# Reading a nanobody interface, mutant by mutant

The starting design is a 125-residue nanobody with no reliably predicted position on its target, a cytochrome c domain-containing protein. All structures and binding changes here are computed by a model, and none is measured.

Target sequence: MQLPAEAVAATVLIEVVRISALPTRRGVPYPGPVVAHWAGSEADAALVLIESLPGSEQHRCGFSPGWSIRAYGDSLDLALFEAAFCFTCHEVRMQGPAVPPALATQFFDPGALSAQTLLSLFRKAAP

Starting nanobody: EVQLVESGGGLVEAGGSLRLSCVASGLTSSLGVMAWFRQVPGQEREFVSHILWDYGRTYYADSVKGRFTISRDNAKNAMYLQMNELKPDDTAVYYCAAGGLLVITIGNPEDFDFWGQGTQVTVSS

The two are predicted to dock like this:
Amino acid sequence: MQLPAEAVAATVLIEVVRISALPTRRGVPYPGPVVAHWAGSEADAALVLIESLPGSEQHRCGFSPGWSIRAYGDSLDLALFEAAFCFTCHEVRMQGPAVPPALATQFFDPGALSAQTLLSLFRKAAP
Amino acid sequence: EVQLVESGGGLVEAGGSLRLSCVASGLTSSLGVMAWFRQVPGQEREFVSHILWDYGRTYYADSVKGRFTISRDNAKNAMYLQMNELKPDDTAVYYCAAGGLLVITIGNPEDFDFWGQGTQVTVSS
């Protein structure tokens, strides 16, 4: 999976959101409680894990994301990007000022070890 | 060894204010996360608030949002809890806790490695 390289390099904090609903319009953050945060080397490791997700082909599915991550740089005022993960749809949707349109929607192999590891981290944060 | 010492508890009338302090000592590295929990006898510890030490980002339980403010002083290795609009339901022993930069589930006391002795807050009607 590809992430915005400059945003990845600038990230110092990741918030994990347990998504409660789809946003009312494009560009609005996914609603839900922040259930965990990953900072410093833990943020770096999480981004490496996400980048290691193998790509897969699109399949037809109603996007129903369970978790998102919000990545922050030094300012912490505005997220560099948000990535919402649908493990049922094997789909990631990204938004934010650092996200080029070409990276906004990507698909991943849910059977891969990296995908299972990421899902385990999300479930640990919000059992 | 890290040691946490709370202070500032006491008796206050409903609608009043208190400021709790927690001073950390014995540090070998920067603090990761510092938190306030509270406990009523016979109940489990309840999350109140925490702060990511290096970043200053704060999180609150819904029951205290808008009334309580967590803050830090890096130079003193001190964390504070400003408690305003106190209610009888806020009566508890308040604990300071600290943990590293590892993945933390917000509100889970098991994620914290170090704990203070507690300070009693009593809110009278």

Residues are numbered sequentially along each chain, without an antibody numbering scheme.

## 1. L52N

Does the nanobody bind the target better with L52N in CDR2?

No, it is predicted to bind worse. A hydrophobic side chain becomes a polar amide, but neither version has a dependable pose, so contacts cannot explain the loss. The starting design remains the running best.

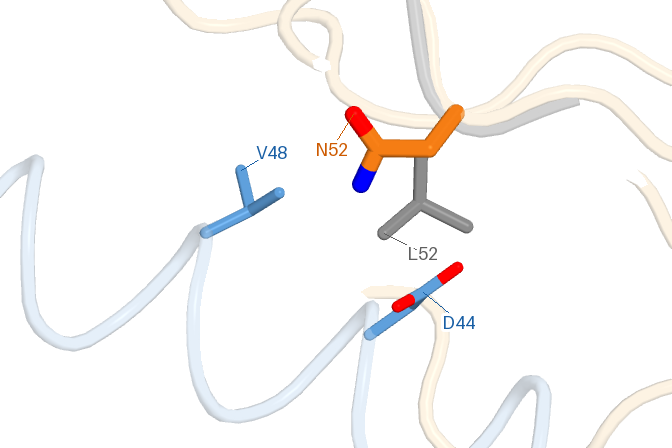
L52N near target Asp44 and Val48, with the old binder laid onto the new pose, the old side chain gray, the new one orange and target residues blue. Dashes in these pictures mark polar contacts in a single prediction; the discussion ignores those that don't recur across predictions.

## 2. Y55G+I104P

Suppose Y55G+I104P were introduced into CDR2 and CDR3. What would happen to binding?

It would probably weaken. Glycine removes an aromatic ring and proline constrains the backbone, but the placement stays uncertain and neither mutation can be blamed separately. Both are dropped.

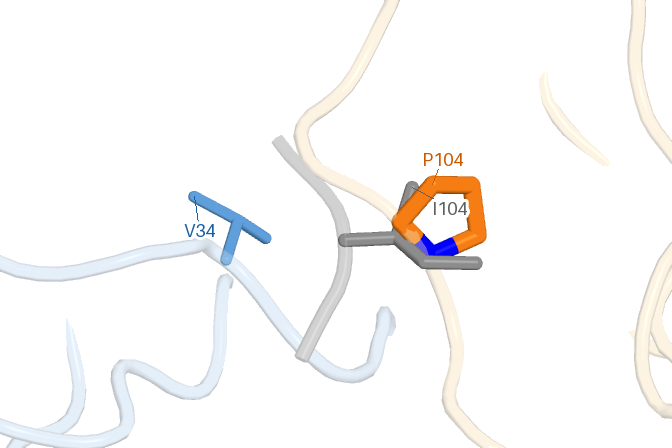
I104P near target Val34, with the old binder laid onto the new pose.

## 3. V103I

Does V103I in CDR3 hurt or help binding?

Neither, by prediction. Isoleucine adds one carbon to a similarly branched side chain, and the nanobody still finds no clear seat. Val103 stays.

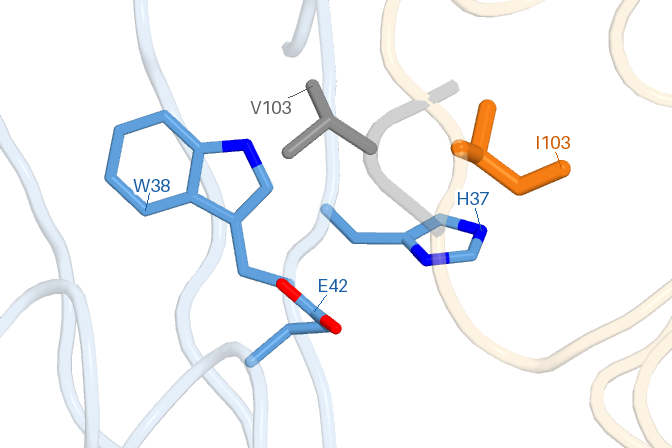
V103I with target His37, Trp38 and Glu42.

## 4. I104Y

Is binding better with I104Y in CDR3?

No, the model expects it to be worse. The mutation brings in a larger, aromatic side chain, though without a trustworthy pose the cause of the decline is unknown. Ile104 stays.

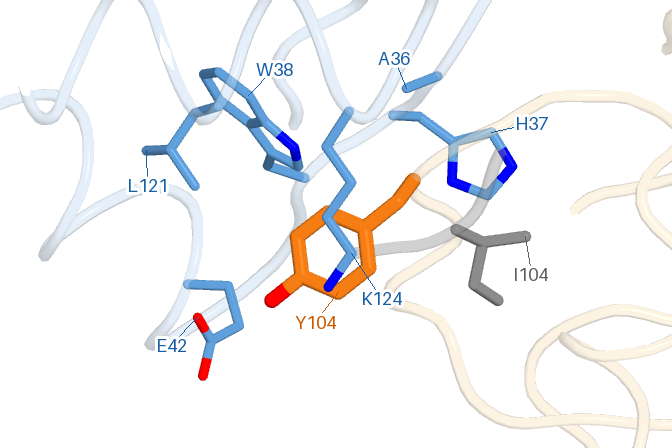
I104Y with target Ala36, His37, Trp38, Glu42, Leu121 and Lys124.

## 5. T105Q

Suppose CDR3 carried T105Q. How would binding respond?

It is predicted to improve greatly. The nanobody now takes a well-defined pose, with its Gln105 resting against Ala125 in a target helix. Glutamine is longer than threonine and unbranched near the backbone, so it may reach that helix more easily or let the loop settle. This mutant becomes the running best.

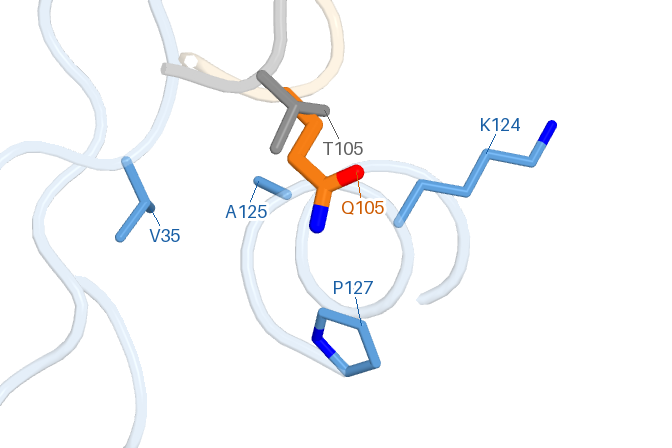
T105Q with target Val35, Lys124, Ala125 and Pro127.

## 6. V103P

Does V103P in CDR3 help or hurt?

It hurts predicted binding badly. In the running best, Val103 lies against His37 on a target strand, and their backbones share a hydrogen bond. With proline, the pose becomes uncertain again. Proline lacks a backbone NH and fits poorly into paired strands, which plausibly breaks this link. Val103 is kept.

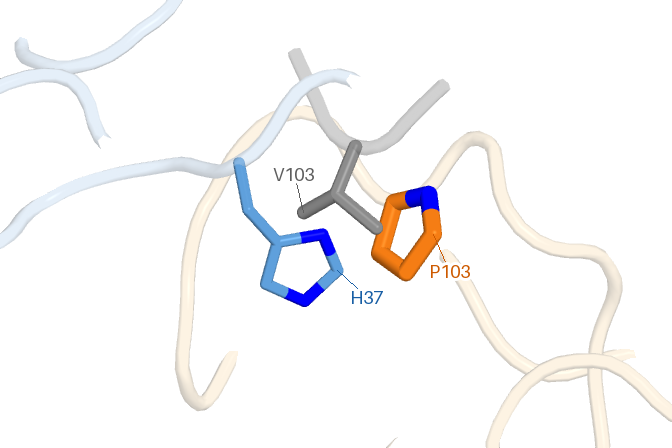
V103P with target His37.

## 7. I104V

Does I104V in CDR3 make a better binder?

No, computed binding is about the same. Both side chains touch Lys124 in a target helix, suggesting that isoleucine's extra carbon adds little. The running best keeps Ile104.

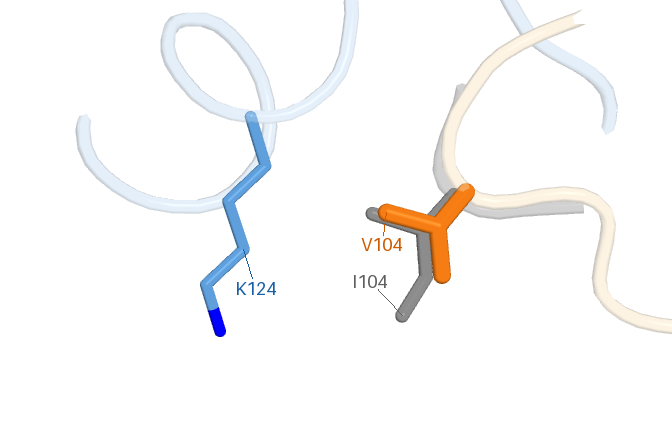
I104V with target Lys124.

## 8. L102V

What would happen to binding if L102V were introduced into CDR3?

It would be expected to weaken sharply. Binder Leu102 contacts target Trp38 and Glu42, whereas the shorter valine reaches only Glu42. Neighbouring Leu101 loses its backbone hydrogen bond with target Ala39 and gains one to His37.

Binder Arg57 and Tyr59 pick up contacts with target Tyr72 and Val34, respectively, but these do not compensate. Releasing Trp38 while leaving the Ala39 bond unreplaced may loosen this end of the loop. The mutation is discarded.

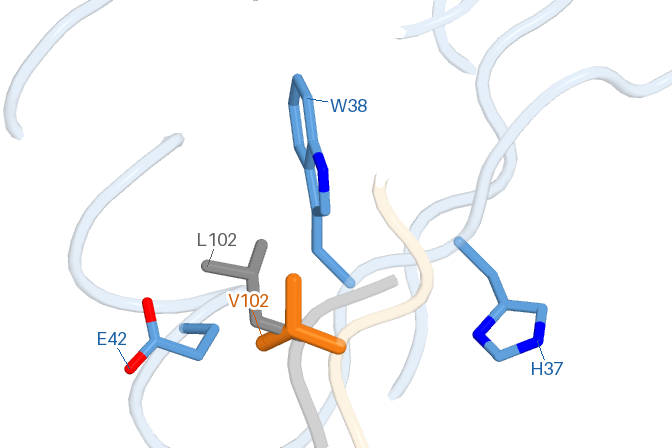
L102V with target His37, Trp38 and Glu42.

## 9. L102N

Does L102N, at the same position, hurt or help?

It helps, according to the model. Asn102 keeps the contact with target Glu42 and hydrogen-bonds to the backbone of target Ala39. As with valine, the Trp38 contact and binder Leu101's bond to Ala39 disappear, so the amide's replacement bond is a likely reason for the different result.

Elsewhere, binder Ile104 slips off target Lys124, while CDR2 engages further: Tyr55 meets target Leu76, Arg57 hydrogen-bonds to target Tyr72, and Tyr59 touches target Val34. L102N joins T105Q in the running best.

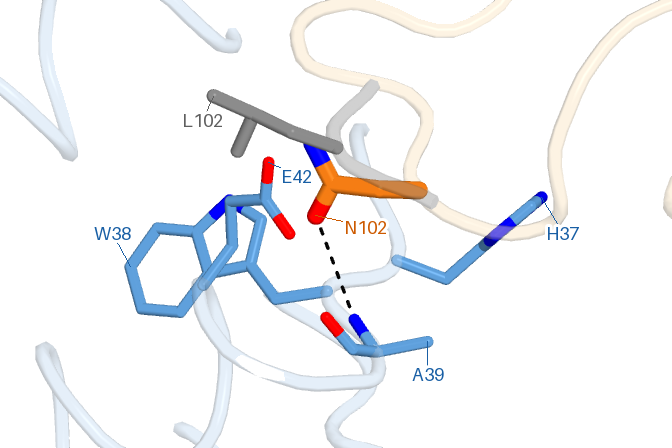
L102N with target His37, Trp38, Ala39 and Glu42.

## 10. Y59F

Does the nanobody bind better with Y59F in CDR2?

No, it is predicted to bind far worse. Binder Tyr59 lies against target Val34 and His37 and hydrogen-bonds to target Glu15. Phenylalanine lacks only the hydroxyl, yet the mutant cannot be placed reliably. This points to the Glu15 bond as an anchor, and Tyr59 stays.

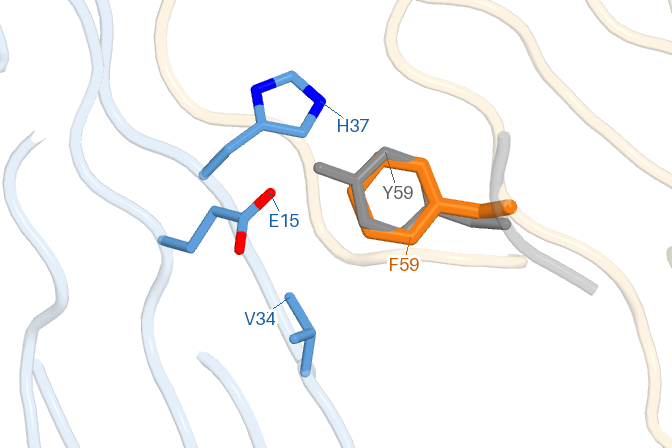
Y59F with target Glu15, Val34 and His37.

## 11. Y55I

Suppose Y55I were made in CDR2. What would binding do?

It would probably weaken. Both residues contact Leu76 in a target loop, but in the mutant, binder Asn102 trades its hydrogen bond to target Ala39 for contact with Trp38. That lost bond may be the cost, or a broad ring may simply cover Leu76 better. The mutation is not carried forward.

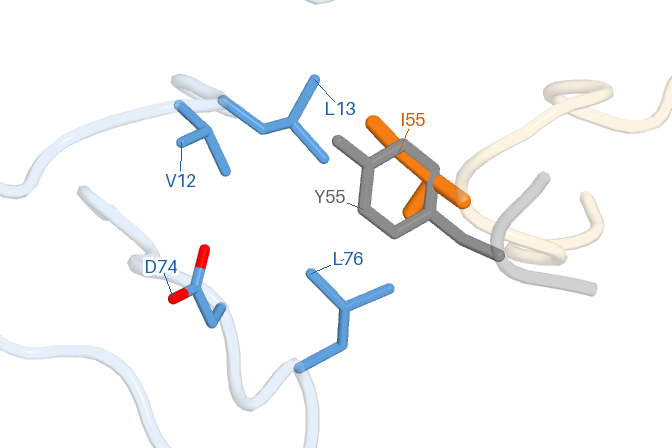
Y55I with target Val12, Leu13, Asp74 and Leu76.

## 12. Y55W+I104N

Does Y55W+I104N, spanning CDR2 and CDR3, help or hurt?

The pair helps predicted binding. Binder Trp55 keeps the contact with target Leu76 and adds a hydrogen bond to the backbone of target Asp74, a role suited to its ring NH. Binder Ile104 only grazes target Val35, Ala36, Lys124 and Ala125, whereas Asn104 settles against Lys124. Binder Asn102 also gains contact with target Trp38 while keeping its Ala39 bond.

Neither mutation is tested alone, so the credit cannot be divided. Both enter the running best.

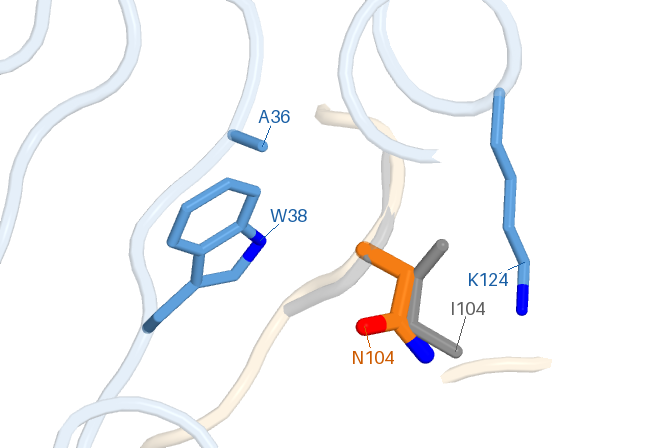
I104N with target Ala36, Trp38 and Lys124.

## 13. H50L

Is the target bound better with H50L in CDR2?

No, modelled binding is much worse. Binder His50 hydrogen-bonds to target His37, while leucine has no polar side-chain atoms and hardly reaches it. The position appears to need a hydrogen-bonding partner for His37, and His50 is retained.

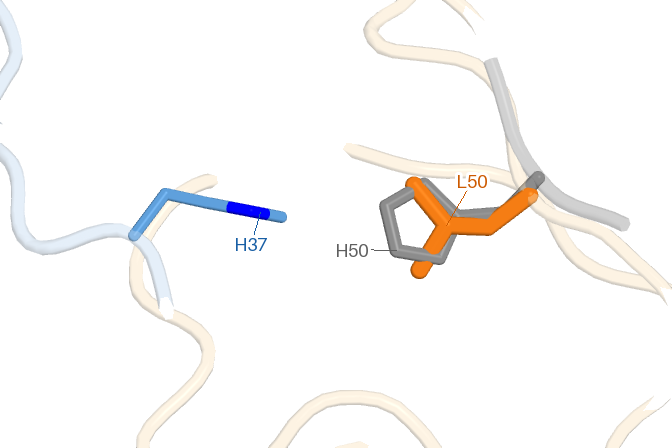
H50L with target His37.

## 14. L52F+Y59D

If CDR2 carried L52F+Y59D, what would happen to binding?

It is predicted to fall steeply. Binder Leu52 sits against target His37, and Tyr59 engages target Glu15, Val34 and His37. The double mutant has no dependable pose. Aspartate removes the ring and may place a negative charge near Glu15. Given Y59F, that is a reasonable suspect, but the bulkier Phe52 could also contribute. Both mutations are dropped.

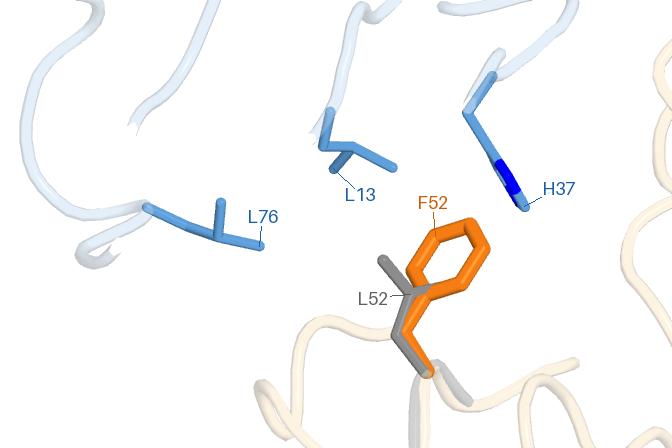
L52F with target Leu13, His37 and Leu76, the mutant laid onto the earlier design's pose.

## 15. L52M

Does L52M in CDR2 hurt or help?

Neither, as predicted binding hardly changes. The flexible, hydrophobic methionine preserves the contact with target His37 and also reaches target Leu13, with no evident benefit. Leu52 stays.

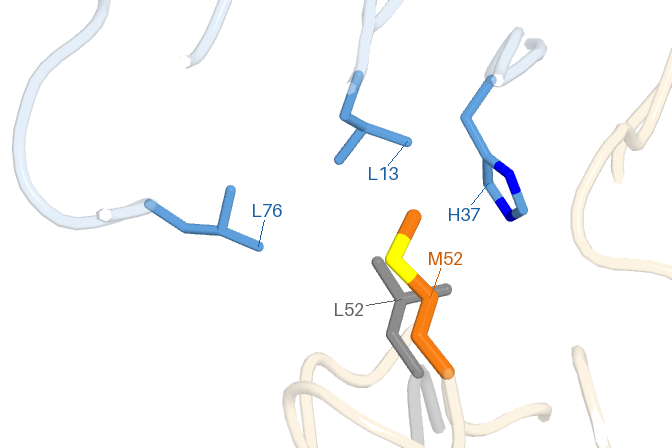
L52M with target Leu13, His37 and Leu76.

## What this target wants

The best design overall carries Y55W+L102N+I104N+T105Q. It has a confidently modelled interface and is predicted to bind far better than the start.

Final sequence: EVQLVESGGGLVEAGGSLRLSCVASGLTSSLGVMAWFRQVPGQEREFVSHILWDWGRTYYADSVKGRFTISRDNAKNAMYLQMNELKPDDTAVYYCAAGGLNVNQIGNPEDFDFWGQGTQVTVSS

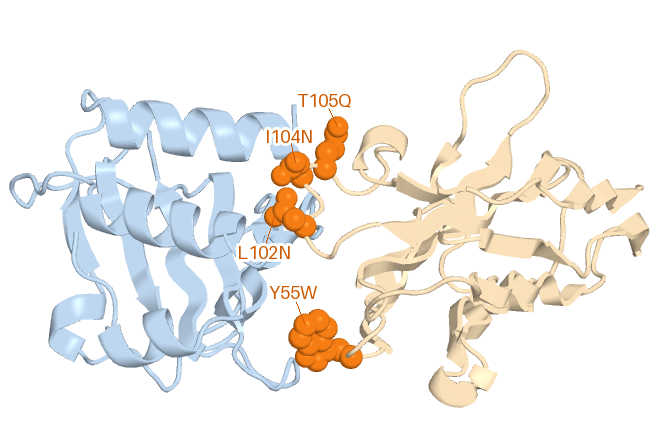
The final complex, with the target pale blue, the binder pale orange and the side chains changed from the start as orange spheres.

The predictions favor a binder whose CDR3 runs along target residues Val35 to Ala39. Binder Val103 and Ile106 pair their backbones with target His37 and Val35, while Leu101 covers target Leu13 and Ala39. Position 102 does best with an amide that bonds to the Ala39 backbone, and position 105 with glutamine against target Ala125. Position 104, beside target Lys124, accommodates isoleucine, valine or, alongside Trp55, asparagine.

In CDR2, the predictions favor rings that also form hydrogen bonds: His50 to target His37, Tyr59 to target Glu15, and Trp55 to the backbone of target Asp74, though tryptophan's benefit is seen only together with I104N. Position 52 accepts leucine or methionine against His37. Binder Arg57 makes a salt bridge with target Glu15 and bonds to Tyr72 and the Leu76 backbone, but its importance is untested.

The predictions argue against proline at binder position 103, valine at 102, isoleucine at 55, and removing the hydrogen-bonding groups at 50 or 59.